# Side-chain changes in a minibinder against a DUF6841 protein

The target is a DUF6841 domain-containing protein from Chloroflexota.

Target sequence: MTDLEQEVDQVFVDYFRDFSNLDLKAIVSYFHLPCTFIVPQEVFVFPSASEVEGFWGPRFADLKAQRFGHTERAAGNVRALNDDTAIASSLAVRYSEDGVELERRGATFILRKNGGEWKIVSLVHHSPDNVIQLN

Starting minibinder sequence: MKALIIYKTEDGEYEYKWVEVPEDLEDLKEELKKYGYAIEKIDEINGYYVFYLKSKGKKFKLFVPA

Here is the predicted structure of the unmutated complex.
């Protein structure tokens, strides 16, 4: 794994930690503005932080209603595409406070480095079975 | 104001829909009934009113900023 790929991998280590804490402001901050979310039957384009928050806020409320405890990065890999672009593909497994598995989510991300910071430009939600092997 | 609908497909995937809703909750309840949604429950969680909705045998959650 290159130094660039190690930087992107660290972004997701931090992302999964902040997600597990339901840290809405932190999660919103990982996204480039504008960004695109591609989910099974909808494409969202978010030009502002408040619109990204409008997606994650409800999601976090829904998880809290299920007694969410943490999310595990059960699989994850990254690949540099250019000096300032990368792709990451991950399996998230979400657990309750009691350690019961709540759900699984495959997600693939396109990132761009601007001003020394990696930001997610595009997020694709997909089947847990379709995590892309990048290495 | 903008609100998010979250529901689970038959394949177990989550689907999301961005919708415009009235700011007044009673107006929202009337609009939901007009479009054929039964309101099963309303909770307030983490800064959102959570409407548990049912229509044509399917269940939906509507998240409205409180």
């Amino acid at each position: 794994m290159t130094d660039l790929e190690q930087e992107v991998d660290q972004v997701f280590v931090d992302y999964f930690r902040d997600f597990s804490n339901l840290d809405l402001k932190a999660i919103v901050s990982y996204f480039h503005l504008p960004c695109t979310f591609i989910v099974p039957q909808e494409v969202f384009v978010f030009p502002s932080a408040s619109e990204v928050e409008g997606f994650w806020g409800p999601r976090f409320a829904d998880l809290k209603a299920q007694r969410f405890g943490h999310t595990e990065r059960a699989a994850g890999n990254v690949r540099a595409l250019n000096d300032d672009t990368a792709i990451a593909s991950s399996l998230a497994v979400r657990y309750s406070e009691d350690g019961v598995e709540l759900e699984r989510r495959g997600a693939t991300f396109i990132l761009r480095k601007n001003g020394g910071e990696w930001k997610i430009v595009s997020l694709v939600h997909h089947s847990p079975d379709n995590v892309i092997q990048l290495n | 104001m903008k609100a998010l609908i979250i529901y689970k497909t038959e394949d177990g995937e989550y689907e999301y829909k961005w919708v415009e809703v009235p700011e007044d909750l009673e107006d929202l309840k009337e609009e939901l009934k007009k479009y054929g949604y039964a309101i099963e429950k309303i909770d307030e969680i983490n800064g959102y009113y959570v409407f548990y909705l049912k229509s044509k045998g399917k269940k939906f959650k509507l998240f409205v900023p409180a």

All structures and effects on binding described here are computed predictions, not measurements.

## Trial 1: E15->I

The change E15->I, on the binder's second strand, is predicted to strengthen binding. The glutamate rests against Q41 in a target loop, whereas the isoleucine covers both Q41 and its neighbor P40. A branched hydrocarbon plausibly suits the nonpolar proline ring better than a carboxylate does. Nearby, binder K17 gains a salt bridge to target E42 and binder Y14 meets target R59, so the benefit may be spread along the strand. I15 enters the working design.

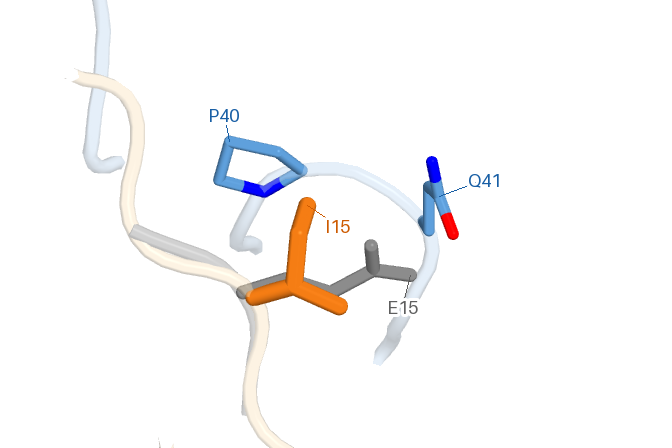
Binder E15->I beside target P40 and Q41, with the old side chain in gray, the new one in orange and the target's residues in blue. In every panel, a dashed line is a polar contact in that particular model; a bond that most other predictions lack is treated as absent in the text.

## Trial 2: Y48->R

With Y48->R, on the binder's fourth strand, predicted affinity decreases sharply. The tyrosine lies across target G57, P58 and A61, a helical surface of small, uncharged residues that a flat ring can approach closely. The arginine cannot be placed reliably, so its contacts are unknown. A reasonable inference is that a flexible, charged chain is a poor substitute for the ring on this surface. Y48 stays.

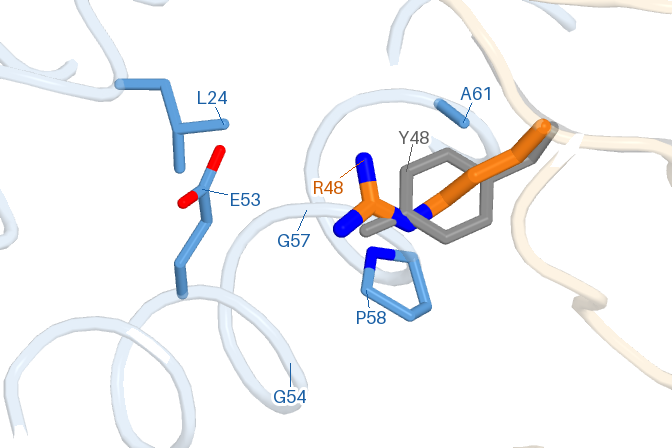
Binder Y48->R, shown with target residues including G57, P58 and A61.

## Trial 3: L4->Y

On the binder's first strand, L4->Y gives a poorer predicted binder. In the working design the leucine touches only target P58, while the tyrosine also reaches F44 and F55. Elsewhere, binder Y16 gains a hydrogen bond to target R59, but binder I15 leaves target P40 and the salt bridge from binder K17 to target E42 breaks. The bulky ring may win its extra contacts at the cost of unsettling the second strand. The change is not kept.

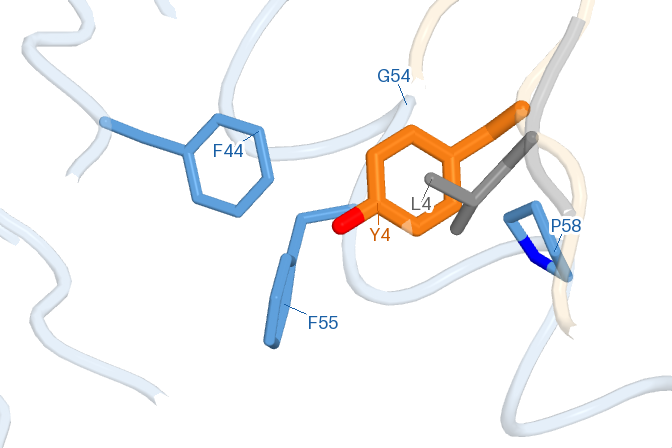
Binder L4->Y near target F44, G54, F55 and P58.

## Trial 4: L4->M

At the same position, L4->M is predicted to improve binding. Methionine keeps the contact with target P58 and adds F55, and the only loss is the contact of binder N46 with target K64. Its unbranched, flexible chain and polarizable sulfur make it a good partner for aromatic rings. Tyrosine also reaches F55, so methionine's advantage probably lies in getting there while leaving the second strand's contacts intact. M4 is carried forward alongside I15.

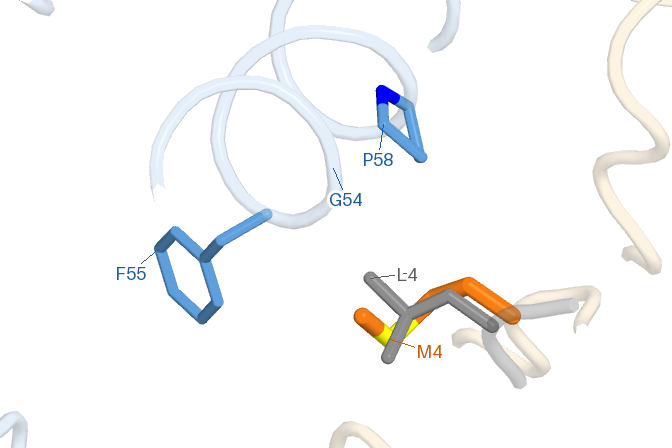
Binder L4->M with target G54, F55 and P58.

## Trial 5: Y16->A

Y16->A, on the binder's second strand, is predicted to destabilize the complex severely. The tyrosine sits among target V39, F44, F55 and R59, and forms a hydrogen bond to R59. Alanine only grazes target E42 and F44. Its neighbors suffer too: binder Y14 loses its hydrogen bond and packing with target E103, and binder K17 loses its salt bridge to target E42.

Y16 thus appears to be an anchor, filling a hydrophobic site and holding the surrounding strand in position. The working design retains it.

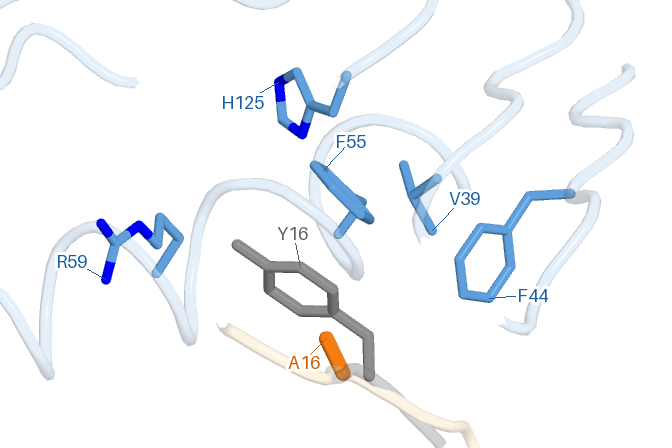
Binder Y16->A among target V39, F44, F55, R59 and H125.

## Trial 6: I6->Y

The first-strand change I6->Y is predicted to weaken binding greatly. Isoleucine presses against target P58, but the tyrosine lies against D62 instead. Binder M4 loses target F55, binder E13 loses target P40 and binder Y14 loses target R59, although binder N46 regains target K64. The ring seems too large for the space beside the proline, and accommodating it may shift the binder's sheet. I6 remains.

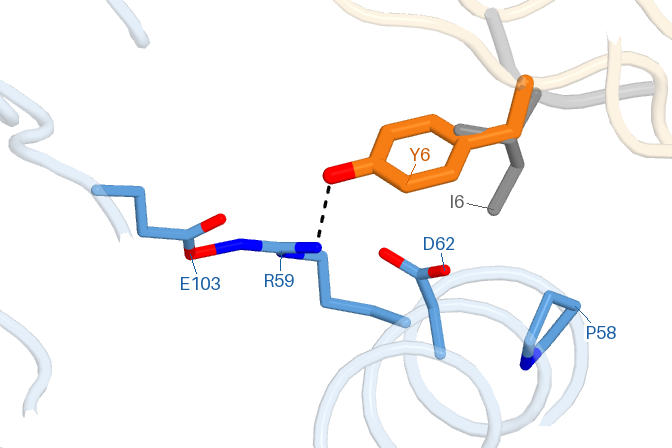
Binder I6->Y alongside target P58, R59, D62 and E103.

## Trial 7: N46->A

Predicted affinity is essentially unchanged by N46->A, in the loop between the binder's third and fourth strands. Both side chains touch target A61, which suggests that the asparagine's amide adds little. Binder Y14 loses its contact with target R59 at no evident cost. With nothing gained, the working design keeps N46.

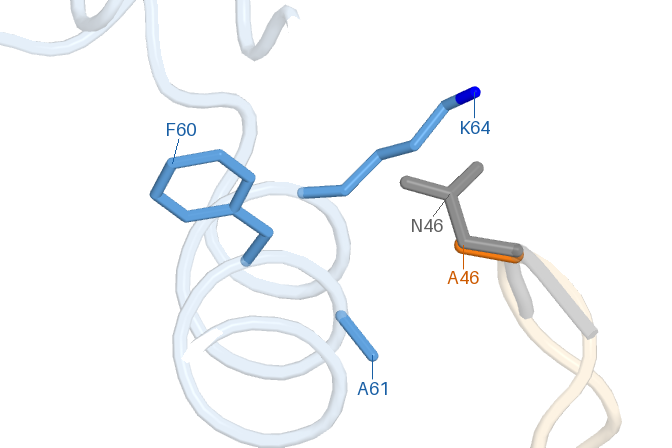
Binder N46->A near target F60, A61 and K64.

## Trial 8: Y48->I

Y48->I is predicted to impair binding. The isoleucine touches the same target residues as the tyrosine, G57, P58 and A61, so the identity of its partners does not explain the result. Binder N46 and Y14 do lose their contacts with target A61 and R59, respectively. A broad ring may cover this shallow surface more fully than a compact, branched chain can. The tyrosine is retained.

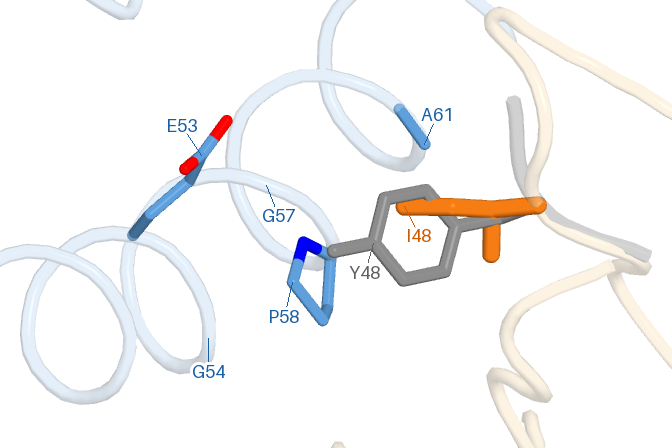
Binder Y48->I with target E53, G54, G57, P58 and A61.

## Trial 9: Y14->H

On the binder's second strand, Y14->H leaves predicted binding about where it was. The tyrosine lies against target R59 and E103 and hydrogen bonds to E103. Histidine gives up the packing against E103 but preserves the hydrogen bond and the R59 contact. A smaller polar ring apparently serves this charged patch about as well. The working design continues with Y14.

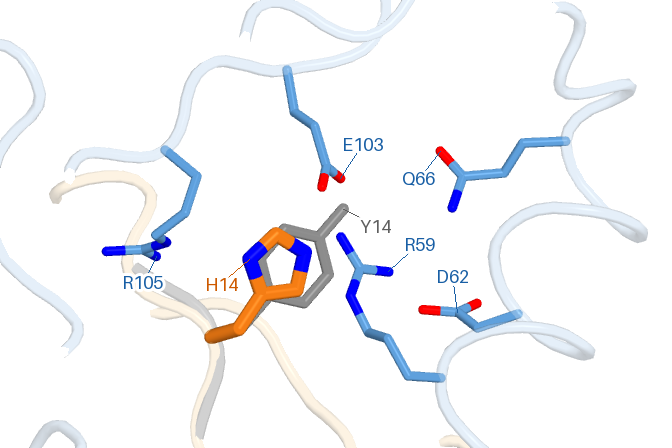
Binder Y14->H among target R59, D62, Q66, E103 and R105.

## Trial 10: Y48->V

The Y48->V variant is a poorer predicted binder than the working design. Valine touches only target A61, giving up G57 and P58. Binder N46 also loses target A61, and binder K17 no longer lies against target E42. Taken with the arginine and isoleucine results, this suggests that position 48 benefits from the breadth of an aromatic ring, and that hydrophobicity alone is not enough. Y48 is kept.

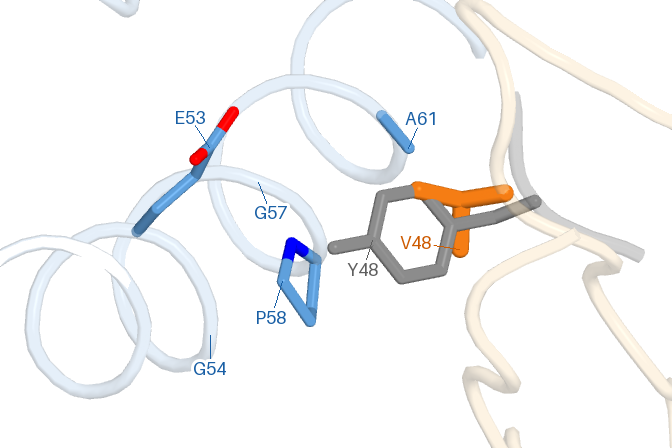
Binder Y48->V beside target E53, G54, G57, P58 and A61.

## Trial 11: I15->K

Predicted affinity decreases with I15->K. Where the isoleucine covers target P40 and Q41, the lysine merely brushes Q41. Binder K17 also loses both its packing and its salt bridge with target E42. Isoleucine outperforms an acidic and a basic residue here, which points to nonpolar contact with the target loop as the useful feature. I15 stays in place.

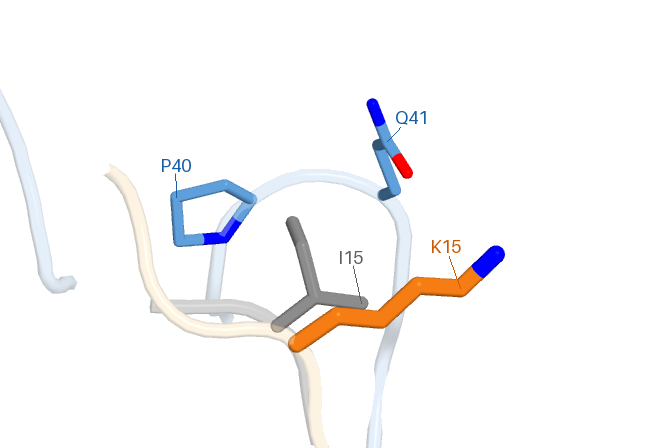
Binder I15->K next to target P40 and Q41.

## Trial 12: I6->K

I6->K is predicted to destabilize the complex. The lysine gives up target P58 to lie against D62 and form a salt bridge with it, and binder Y16 gains a hydrogen bond to the same aspartate. Meanwhile, binder M4 loses target F55, and binder Y14 loses target R59 and its hydrogen bond to target E103.

Charged groups are already well solvated by water, so pairing them may not repay lost nonpolar packing. Lysine and tyrosine both abandon P58 and both fare worse, suggesting that covering the proline is this position's main job. The isoleucine is kept.

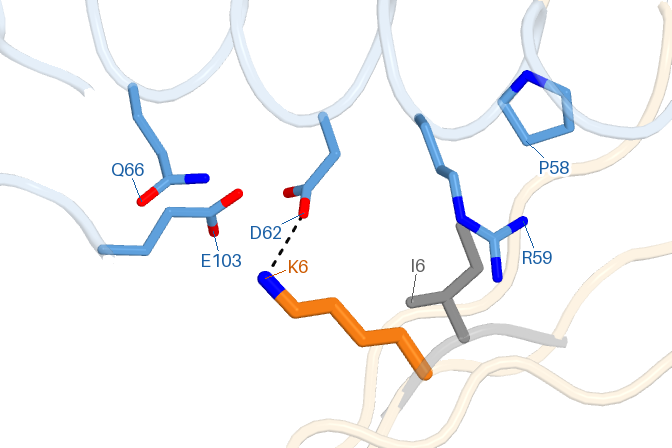
Binder I6->K with target P58, R59, D62, Q66 and E103.

## Trial 13: I45->T

On the binder's third strand, I45->T is predicted to weaken binding. Isoleucine spans A61, K64 and A65 on the target's helical surface, whereas threonine reaches only A61. Both residues are beta-branched and well suited to a strand, so the cost probably comes from threonine's shorter reach and greater polarity. The working design retains I45.

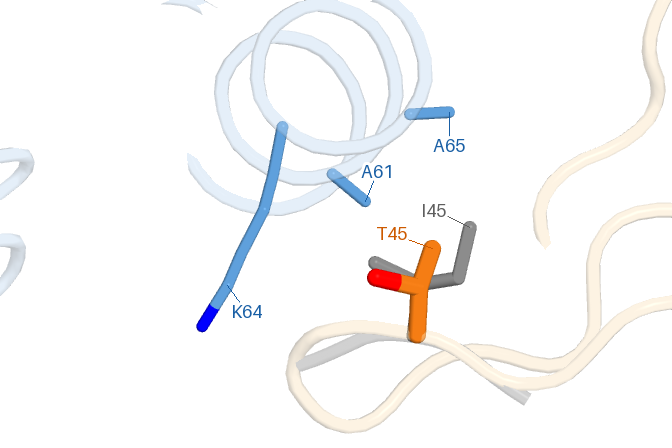
Binder I45->T near target A61, K64 and A65.

## Trial 14: W18->F

W18->F, on the binder's second strand, is predicted to stabilize the complex. Tryptophan contacts target F44 and G54. Phenylalanine keeps both and adds F46 and F55, joining an aromatic cluster where a target strand meets a helix. The smaller ring probably settles into a space that the indole cannot enter as fully, a reminder that a larger side chain need not touch more of the target. F18 joins M4 and I15 in the working design.

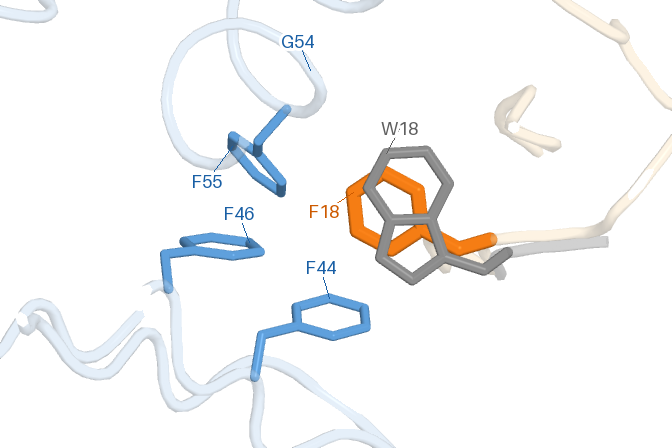
Binder W18->F among target F44, F46, G54 and F55.

## Trial 15: F63->N

The fifth-strand change F63->N yields a much poorer predicted binder. Phenylalanine covers target P58, A61 and D62, while asparagine touches only P58, hydrogen bonding to its backbone. The disturbance spreads: binder I6 slips from target P58 to D62, and binder Y16 loses target V39 and F44. A new hydrogen bond from binder N46 to target K64 does not rescue the design. The ring seems both to cover the helix and to keep other hydrophobic residues seated. F63 remains.

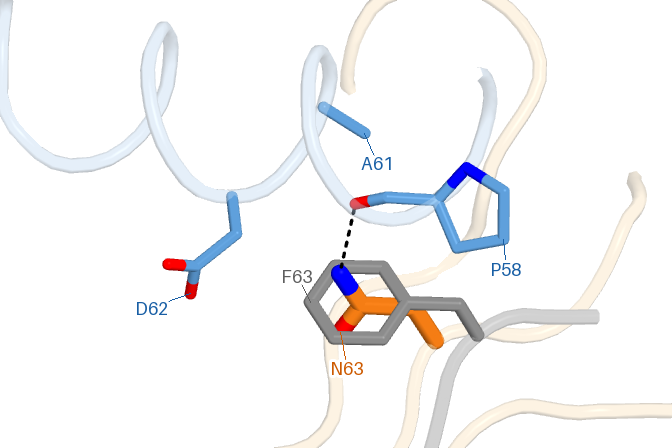
Binder F63->N beside target P58, A61 and D62.

## Trial 16: Y14->K

Y14->K has little effect on predicted affinity. In place of the tyrosine's packing on target R59 and E103 and its hydrogen bond to E103, the lysine forms salt bridges with target D62 and E103. It also brings its positive charge close to that of R59, and binder I6 loses target P58. The gains and losses plausibly cancel, and Y14 is retained.

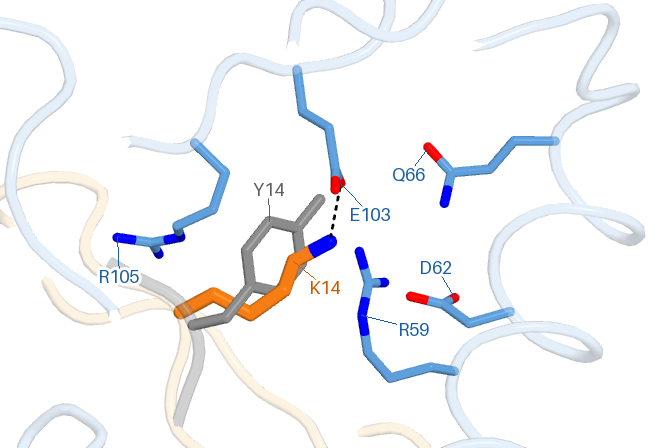
Binder Y14->K with target R59, D62, Q66, E103 and R105.

## The resulting design

The best design of the series carries L4->M, E15->I and W18->F. It is a far better predicted binder than the starting design, and its interface is modelled with confidence.

Final sequence: MKAMIIYKTEDGEYIYKFVEVPEDLEDLKEELKKYGYAIEKIDEINGYYVFYLKSKGKKFKLFVPA

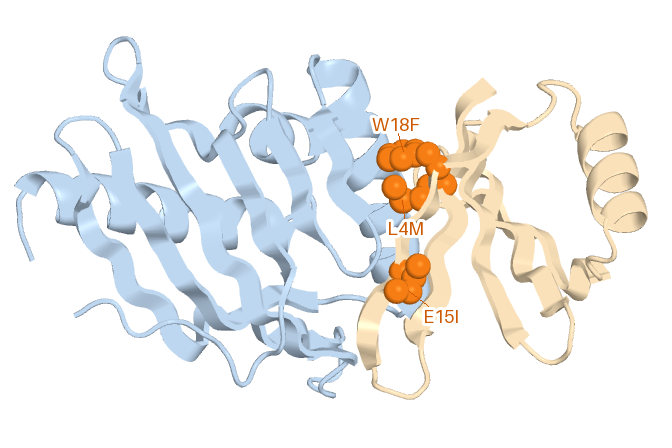
The whole final complex, with the target in pale blue, the binder in pale orange and the side chains that differ from the start as orange spheres.

## What this target wants from a binder

The predictions favor a sheet that presents well-fitted nonpolar side chains to two adjoining target surfaces. The first is the hydrophobic cluster of V39, F44, F46 and F55. Here binder Y16 appears to be the anchor, phenylalanine is preferred to tryptophan at position 18, and flexible methionine is preferred to leucine or tyrosine at position 4.

The second is the target's helical face from G57 to A65. It favors aromatic rings at binder positions 48 and 63, isoleucine at position 6 against target P58, and isoleucine at position 45 reaching target K64 and A65.

Around these surfaces, a branched nonpolar residue at binder position 15 suits target P40 and Q41. Binder K17 and K61 form salt bridges to target E42 and D62, though neither lysine is tested directly. Binder position 14 accepts tyrosine, histidine or lysine, each making a polar contact with target E103, and position 46 tolerates alanine.

The predictions argue against removing the rings at binder positions 16, 48 and 63, placing a bulky tyrosine at 4 or 6, introducing charge at 6, 15 or 48, and shortening 45 to threonine. In these variants, new hydrogen bonds and salt bridges do not restore the predicted affinity lost when a well-fitted nonpolar side chain is replaced.